The target is the HTH-type transcriptional regulator AscG from unclassified Candidatus Hydrogenedentes, possibly a single domain of it.

Target sequence: MRALDADIGLVAGYHYTPQLLRQSPKITAIAYMNDLLAIGGMRYLSERQIPIPKRLSVTGFDDLCLDSVANPENRLGDFVTPALTTVRTPLHEMGWSTMQLLVEMVKKQEGRQSLPTLIFEPELIIRESTAPPHQ

Starting nanobody, numbered sequentially along the chain: QVQLQESGGGLVQPGGSLRLSCAASGSIDDNYFLGWYRQDPGKGRELVALILTEPFDLYAGSVKGRFTISRDNAKNTVYLEMSSLKPEDTAVYYCNAALYEGYYPSENFWGQGTQVTVSS

The two are predicted to dock like this:
Amino acid sequence: MRALDADIGLVAGYHYTPQLLRQSPKITAIAYMNDLLAIGGMRYLSERQIPIPKRLSVTGFDDLCLDSVANPENRLGDFVTPALTTVRTPLHEMGWSTMQLLVEMVKKQEGRQSLPTLIFEPELIIRESTAPPHQ
Amino acid sequence: QVQLQESGGGLVQPGGSLRLSCAASGSIDDNYFLGWYRQDPGKGRELVALILTEPFDLYAGSVKGRFTISRDNAKNTVYLEMSSLKPEDTAVYYCNAALYEGYYPSENFWGQGTQVTVSS
């Protein structure tokens, strides 16, 4: 059932965008839950010639990268038109820091102590799909 | 397990055309995002064209309108049709299949590359 997850994102964005606009026809922005949903929604908007960002701003989430190990700069949001404003999570830094914490816990062999809270800041990646609302 | 083999590279003059092929040894179904990347010496691989799940195709801005990615499921093959070639398109071109389980890719499979040279 692996194909359904990627298809669900793109197809869901495409399918439910018209329903959202029908229910709320005066909205000026849609913040999709992730980049695949946003790309699907942008496909629908493009087919209906609804201009982004002039009529409707669009954002995604994650700044999806297909090969974060070998090609971390190849972000899916750069390859859509208009380029997708989104939020980048620092997944590599989060994984590295978690592994380092685990290694330190094993090396010290200490009794149970409270573990530190690791806080990572997402980064807003502003591209071409957002603008101030018009009046 | 997917193994990928590129072919169709070569020397071509500016303005010319080439068709790259990428034959897969395993089944390439809808679970894969299929793409072509290219690499200049000393640089990382740059995404050129990408098939997401049907019907979504994406292209780098520098190749949009000149290159077309496609797949033929019966032949288990991915193609890159390149036209109006420029010297800056000179690179090693790699085929990629990115397996998706959930939202994030779980595995990436790469071919060994095929050289494209655009020169007088």

All structures and outcomes here are computed predictions, with no affinity measurements behind them.

Trial 1 makes two mutations in the nanobody's CDR2, T53S and L58V. T53 hydrogen-bonds to target D7 and rests against it, while L58 lies on a hydrophobic patch of target L76, F79 and V80. The modelled interface is essentially unchanged, and the starting design remains the template. The pose shifts, S53 only grazes target L10, and V58 retains just F79, suggesting some tolerance for smaller side chains here.

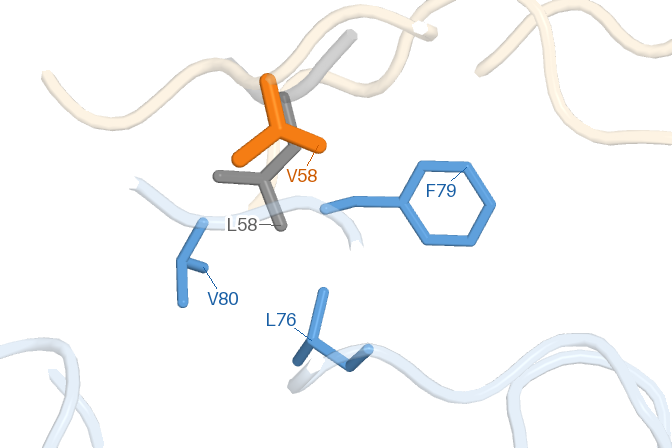
L58V beside target L76, F79 and V80, with the old side chain gray, the new one orange and target residues blue. Dashes in these pictures mark polar contacts in a single prediction; the description keeps to bonds found in a majority of the models.

Trial 2 combines F56Q and Y59V in CDR2. F56 sits against target L10, G40 and R43, whereas Y59 only brushes target F79. The modelled interface deteriorates, and the nanobody cannot be placed reliably. Polar glutamine may be a poor substitute for a flat hydrophobic ring, although Y59V could contribute.

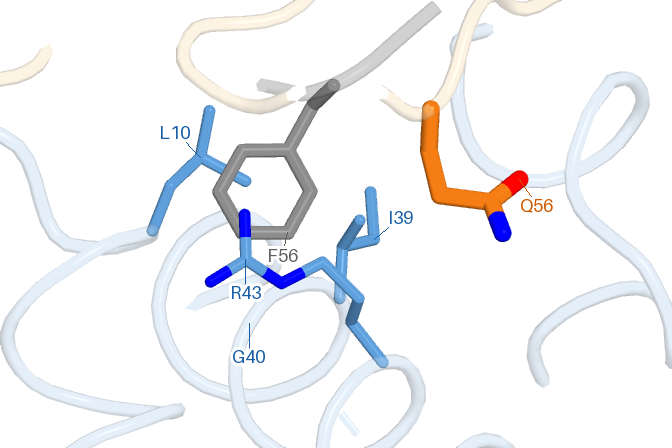
F56Q with target L10, I39, G40 and R43.

Trial 3 pairs T53L, at the hydrogen bond to target D7, with E101Y in CDR3, where the glutamate forms a salt bridge with target R2. The modelled interface holds about level, and the template stays. L53 still touches D7 but cannot hydrogen-bond through its side chain, and Y101 finds no consistent partner. Neither original polar interaction appears essential.

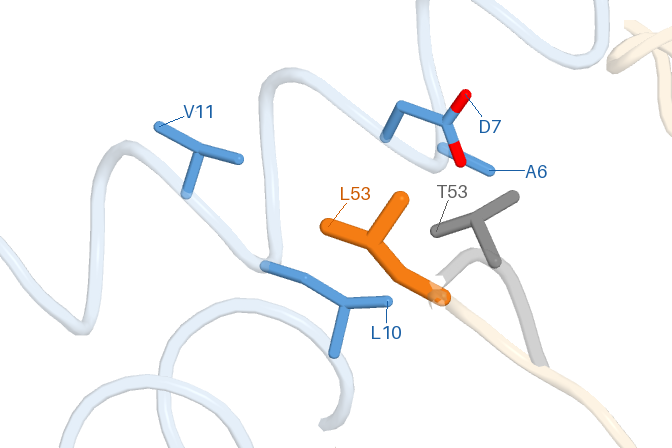
T53L with target A6, D7, L10 and V11.

Trial 4 introduces L58Y and N108Q. L58 covers target L76, F79 and V80, while N108 in CDR3 hydrogen-bonds to the backbone of target L66 and leans on D67. The modelled interface deteriorates sharply, leaving no dependable pose. Tyrosine may crowd the patch, or the longer glutamine may misplace its amide.

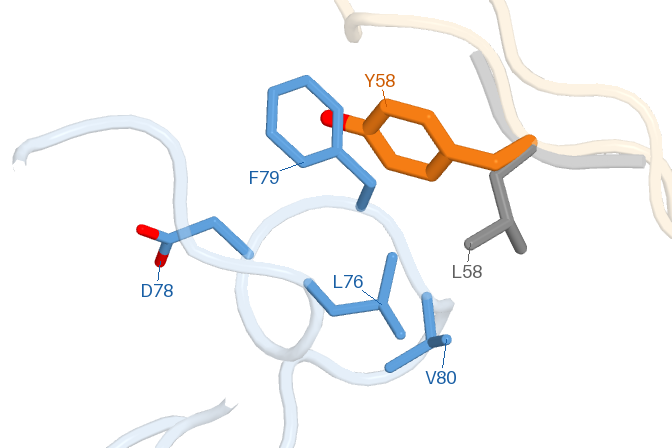
L58Y, laid onto the earlier design's pose, with target L76, D78, F79 and V80.

In trial 5, F33N replaces a CDR1 ring that contacts target A6 and L66, and F56W replaces the ring against target L10, G40 and R43. A large deterioration of the modelled interface follows, and the binding geometry is uncertain. Asparagine gives up hydrophobic surface, and tryptophan may be too bulky against the target helices. Either could be responsible.

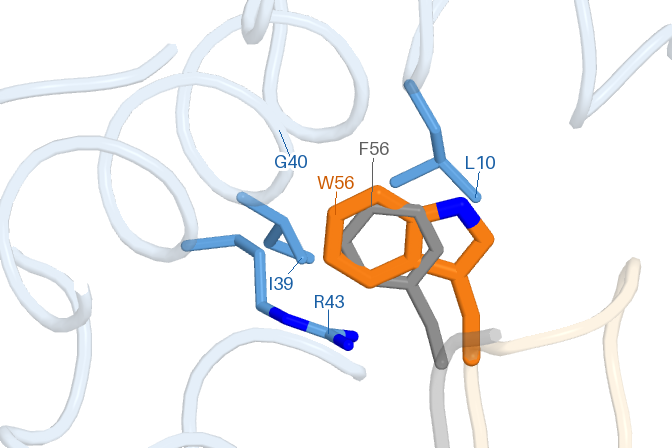
F56W with target L10, I39, G40 and R43.

Trial 6 makes P55A and F56G. P55 rests on target R43 and hydrogen-bonds to it through the backbone, beside the F56 contacts with target L10, G40 and R43. The modelled interface deteriorates severely, with no credible placement of the nanobody. Removing both rings probably loosens CDR2 while stripping away its contact surface.

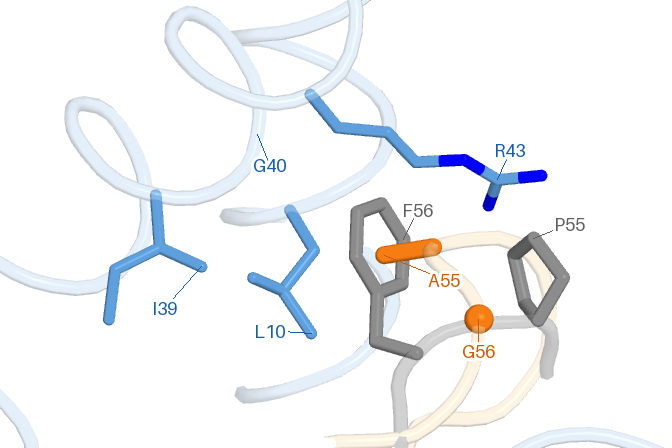
F56G and P55A with target L10, I39, G40 and R43.

Trial 7 tests T53S alone, at the threonine that touches and hydrogen-bonds to target D7. There is no appreciable change in the modelled interface, and the template is retained. S53 preserves the hydrogen bond, so the methyl group seems dispensable, though nanobody N31 loses contact with target R2.

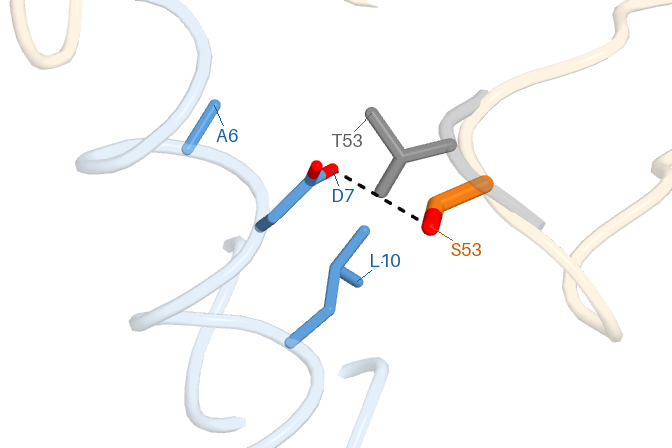
T53S with target A6, D7 and L10.

Trial 8 combines L58V with P105V. L58 lies on target L76, F79 and V80, and P105 in CDR3 lies on target L66. The modelled interface improves, and this variant becomes the template. V58 keeps L76 and F79, and V105 keeps L66. Elsewhere, nanobody N31 loses target R2, and nanobody Y103 loses target D35 and L36, so the contacts do not explain the gain. Valine may let CDR3 settle differently from proline, but neither mutation is tested alone.

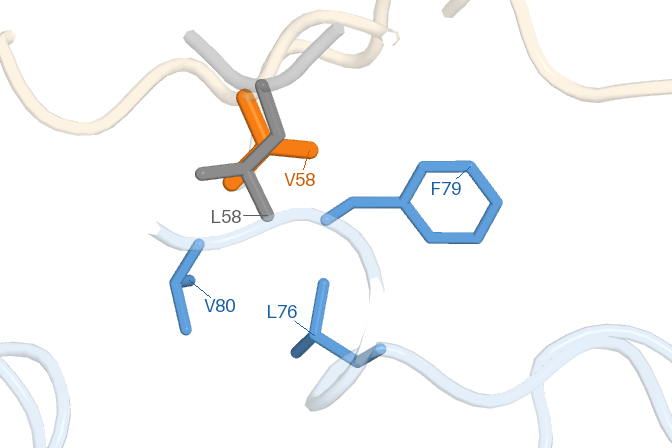
L58V with target L76, F79 and V80.

Trial 9 applies L52G and V58I in CDR2. L52 touches target L10 and L76, and V58 touches target L76 and F79. The modelled interface deteriorates markedly. I58 holds the same partners, but G52 has no lasting contact, and the pose shifts. A new salt bridge from nanobody D57 to target R43 does not compensate. A hydrophobic gap left by the leucine is the likelier cause.

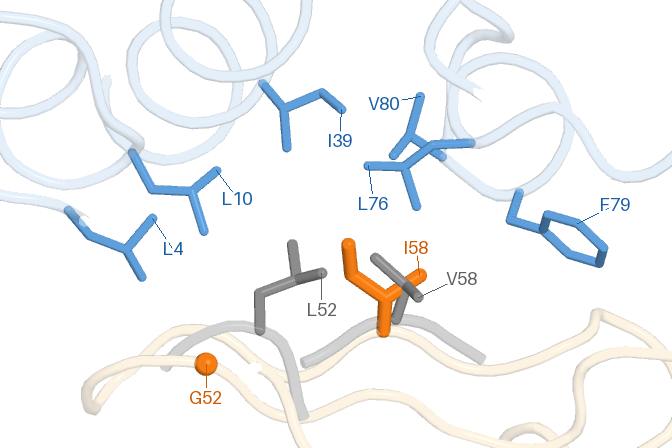
V58I and L52G with target L4, L10, I39, L76, F79 and V80.

Trial 10 makes Y59A and Y100K. Y59 skims target F79, while Y100 in CDR3 spans target D5, A6, L36 and L64. The result is a deterioration of the modelled interface. A59 makes no persistent contact, and K100 keeps only A6 while forming a salt bridge with target D7. The charge pair probably cannot replace the ring's broad coverage, though Y59A may share the cost.

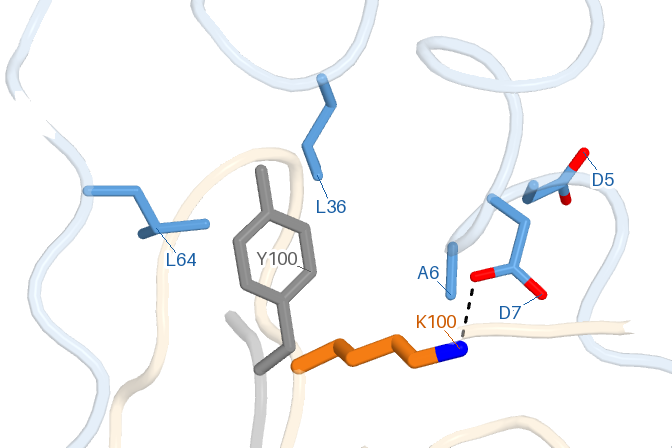
Y100K with target D5, A6, D7, L36 and L64.

Trial 11 brings together A98R and N108S in CDR3. A98 lies at the fringe of target L66, and N108 bonds to the L66 backbone and touches target D67. The modelled interface deteriorates greatly, and no trustworthy pose emerges. Arginine may not fit beside the leucine, and serine may be too short to reach its backbone.

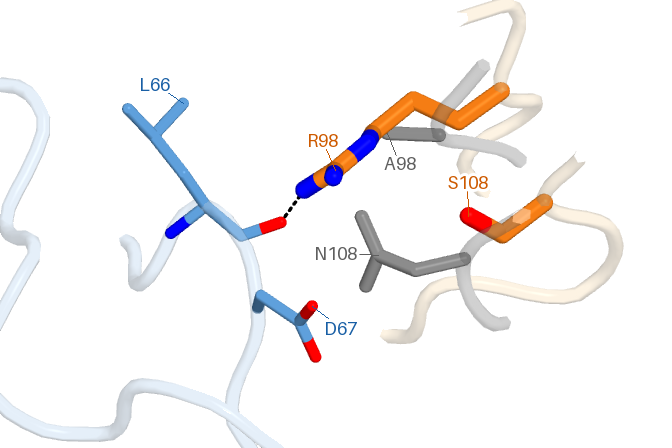
A98R and N108S with target L66 and D67.

Trial 12 introduces A98G and V105G, at residues that contact target L66 marginally and directly, respectively. Here the modelled interface deteriorates steeply, and the nanobody's position is unresolved. The glycines plausibly uncover L66 and make CDR3 too flexible.

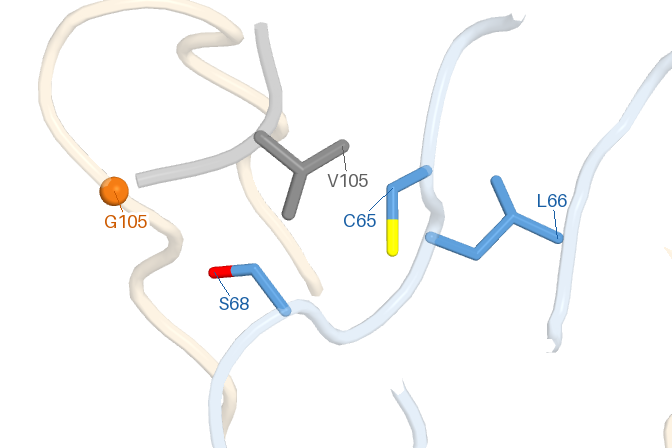
V105G, laid onto the earlier design's pose, with target C65, L66 and S68.

Trial 13 returns to T53S. In the current template, T53 touches target D7 without a hydrogen bond. The modelled interface improves, and the mutation is carried forward. S53 both touches and hydrogen-bonds to D7, and nanobody F33 regains target L66. The smaller residue may orient its hydroxyl more easily. Since the same mutation is neutral in trial 7, its value appears to depend on the surrounding sequence.

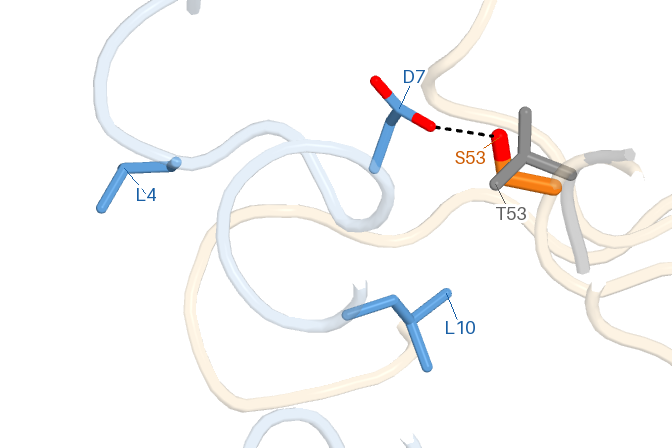
T53S with target L4, D7 and L10.

Trial 14 combines Y59H in CDR2 with Y104V in CDR3. Both tyrosines make only glancing contact, Y59 with target F79 and Y104 with target L64 and L91. The modelled interface improves, and both mutations enter the template. H59 forms a backbone-to-backbone hydrogen bond with F79, while V104 remains peripheral. That bond may underlie the gain, with histidine acting indirectly through backbone position, but the mutations are not separated.

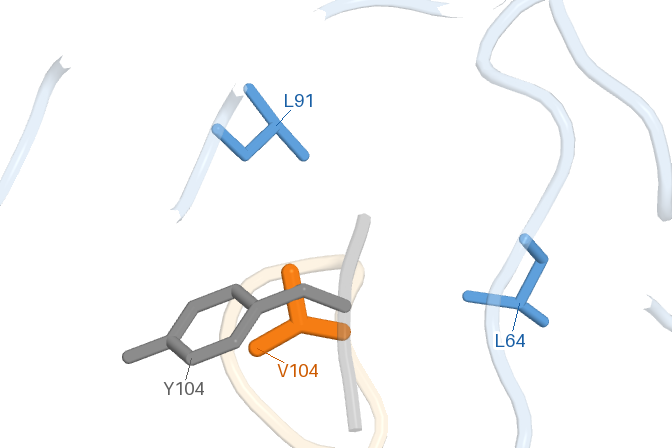
Y104V with target L64 and L91.

Trial 15 makes D30K in CDR1, where the aspartate grazes target R2, and V105P, where the valine rests on target L66. The modelled interface deteriorates substantially. K30 forms a salt bridge with target D7, but P105 no longer holds L66. Nanobody Y37, L52 and H59 also lose their links to target N74, I39 and F79, respectively, despite new polar contacts elsewhere. The result is consistent with valine suiting position 105 better than proline, although D30K may also disturb the fit.

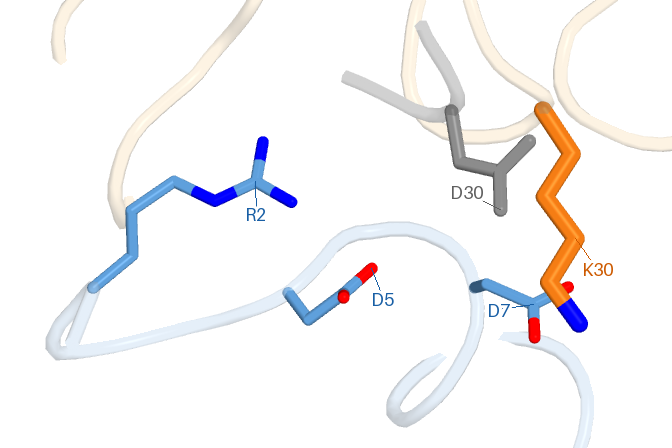
D30K with target R2, D5 and D7.

Trial 16 tests Y100Q alone, replacing the ring that covers target D5, A6, L36 and L64. The modelled interface deteriorates. Q100 touches A6 and hydrogen-bonds to its backbone but loses the other partners, while nanobody L52 loses target I39 and H59 loses its bond to target F79. As with lysine, a flexible polar side chain seems unable to cover the leucines.

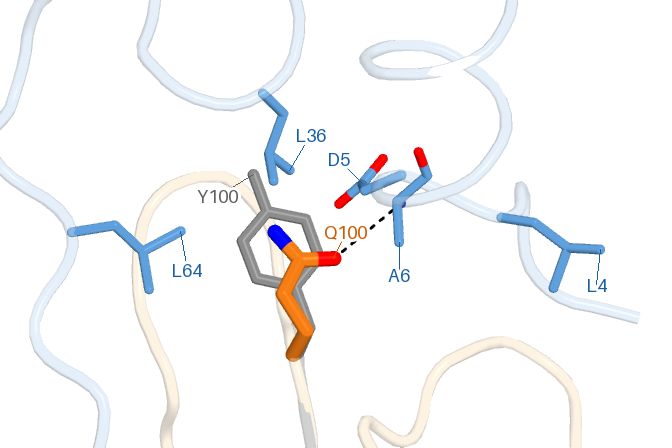
Y100Q with target L4, D5, A6, L36 and L64.

Trial 17 tests F56L alone, at the ring against target L10, G40 and R43. The modelled interface deteriorates drastically, and no reliable pose remains. Hydrophobicity is therefore unlikely to suffice. Together with the glutamine, tryptophan and glycine variants, this suggests a site matched to phenylalanine's size and flat shape, helped by the absence of a side chain on G40.

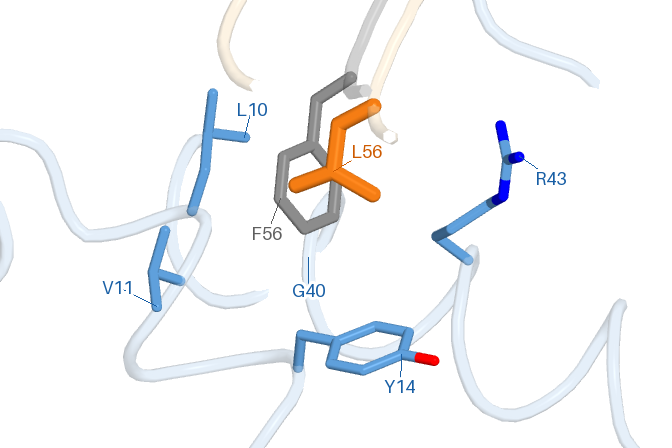
F56L with target L10, V11, Y14, G40 and R43.

The best design is the template from trial 14, carrying T53S, L58V, Y59H, Y104V and P105V. Its modelled interface is predicted with confidence and improves greatly on the start.

Final sequence: QVQLQESGGGLVQPGGSLRLSCAASGSIDDNYFLGWYRQDPGKGRELVALILSEPFDVHAGSVKGRFTISRDNAKNTVYLEMSSLKPEDTAVYYCNAALYEGYVVSENFWGQGTQVTVSS

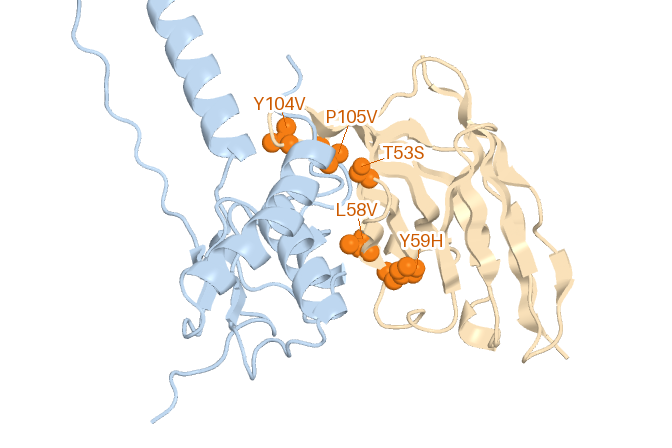
The whole final complex, with the target pale blue, the nanobody pale orange and side chains that differ from the start as orange spheres.

The predictions favor closely fitted hydrophobic contacts, most clearly nanobody F56 against target L10, G40 and R43, and Y100 across target D5, A6, L36 and L64. Paired mutations lend weaker support to leucine at 52 for target L10, I39 and L76, a compact valine at 58 for target L76 and F79, and F33 and V105 around target L66. The favored polar contacts run from a small hydroxyl side chain at 53 to target D7, from the P55 backbone to target R43, from the H59 backbone to target F79, and from N108 to the target L66 backbone. The predictions argue against resizing F56, placing glycine at hydrophobic contacts, adding bulk at 58 or 98, and trading hydrophobic coverage for a new salt bridge or hydrogen bond.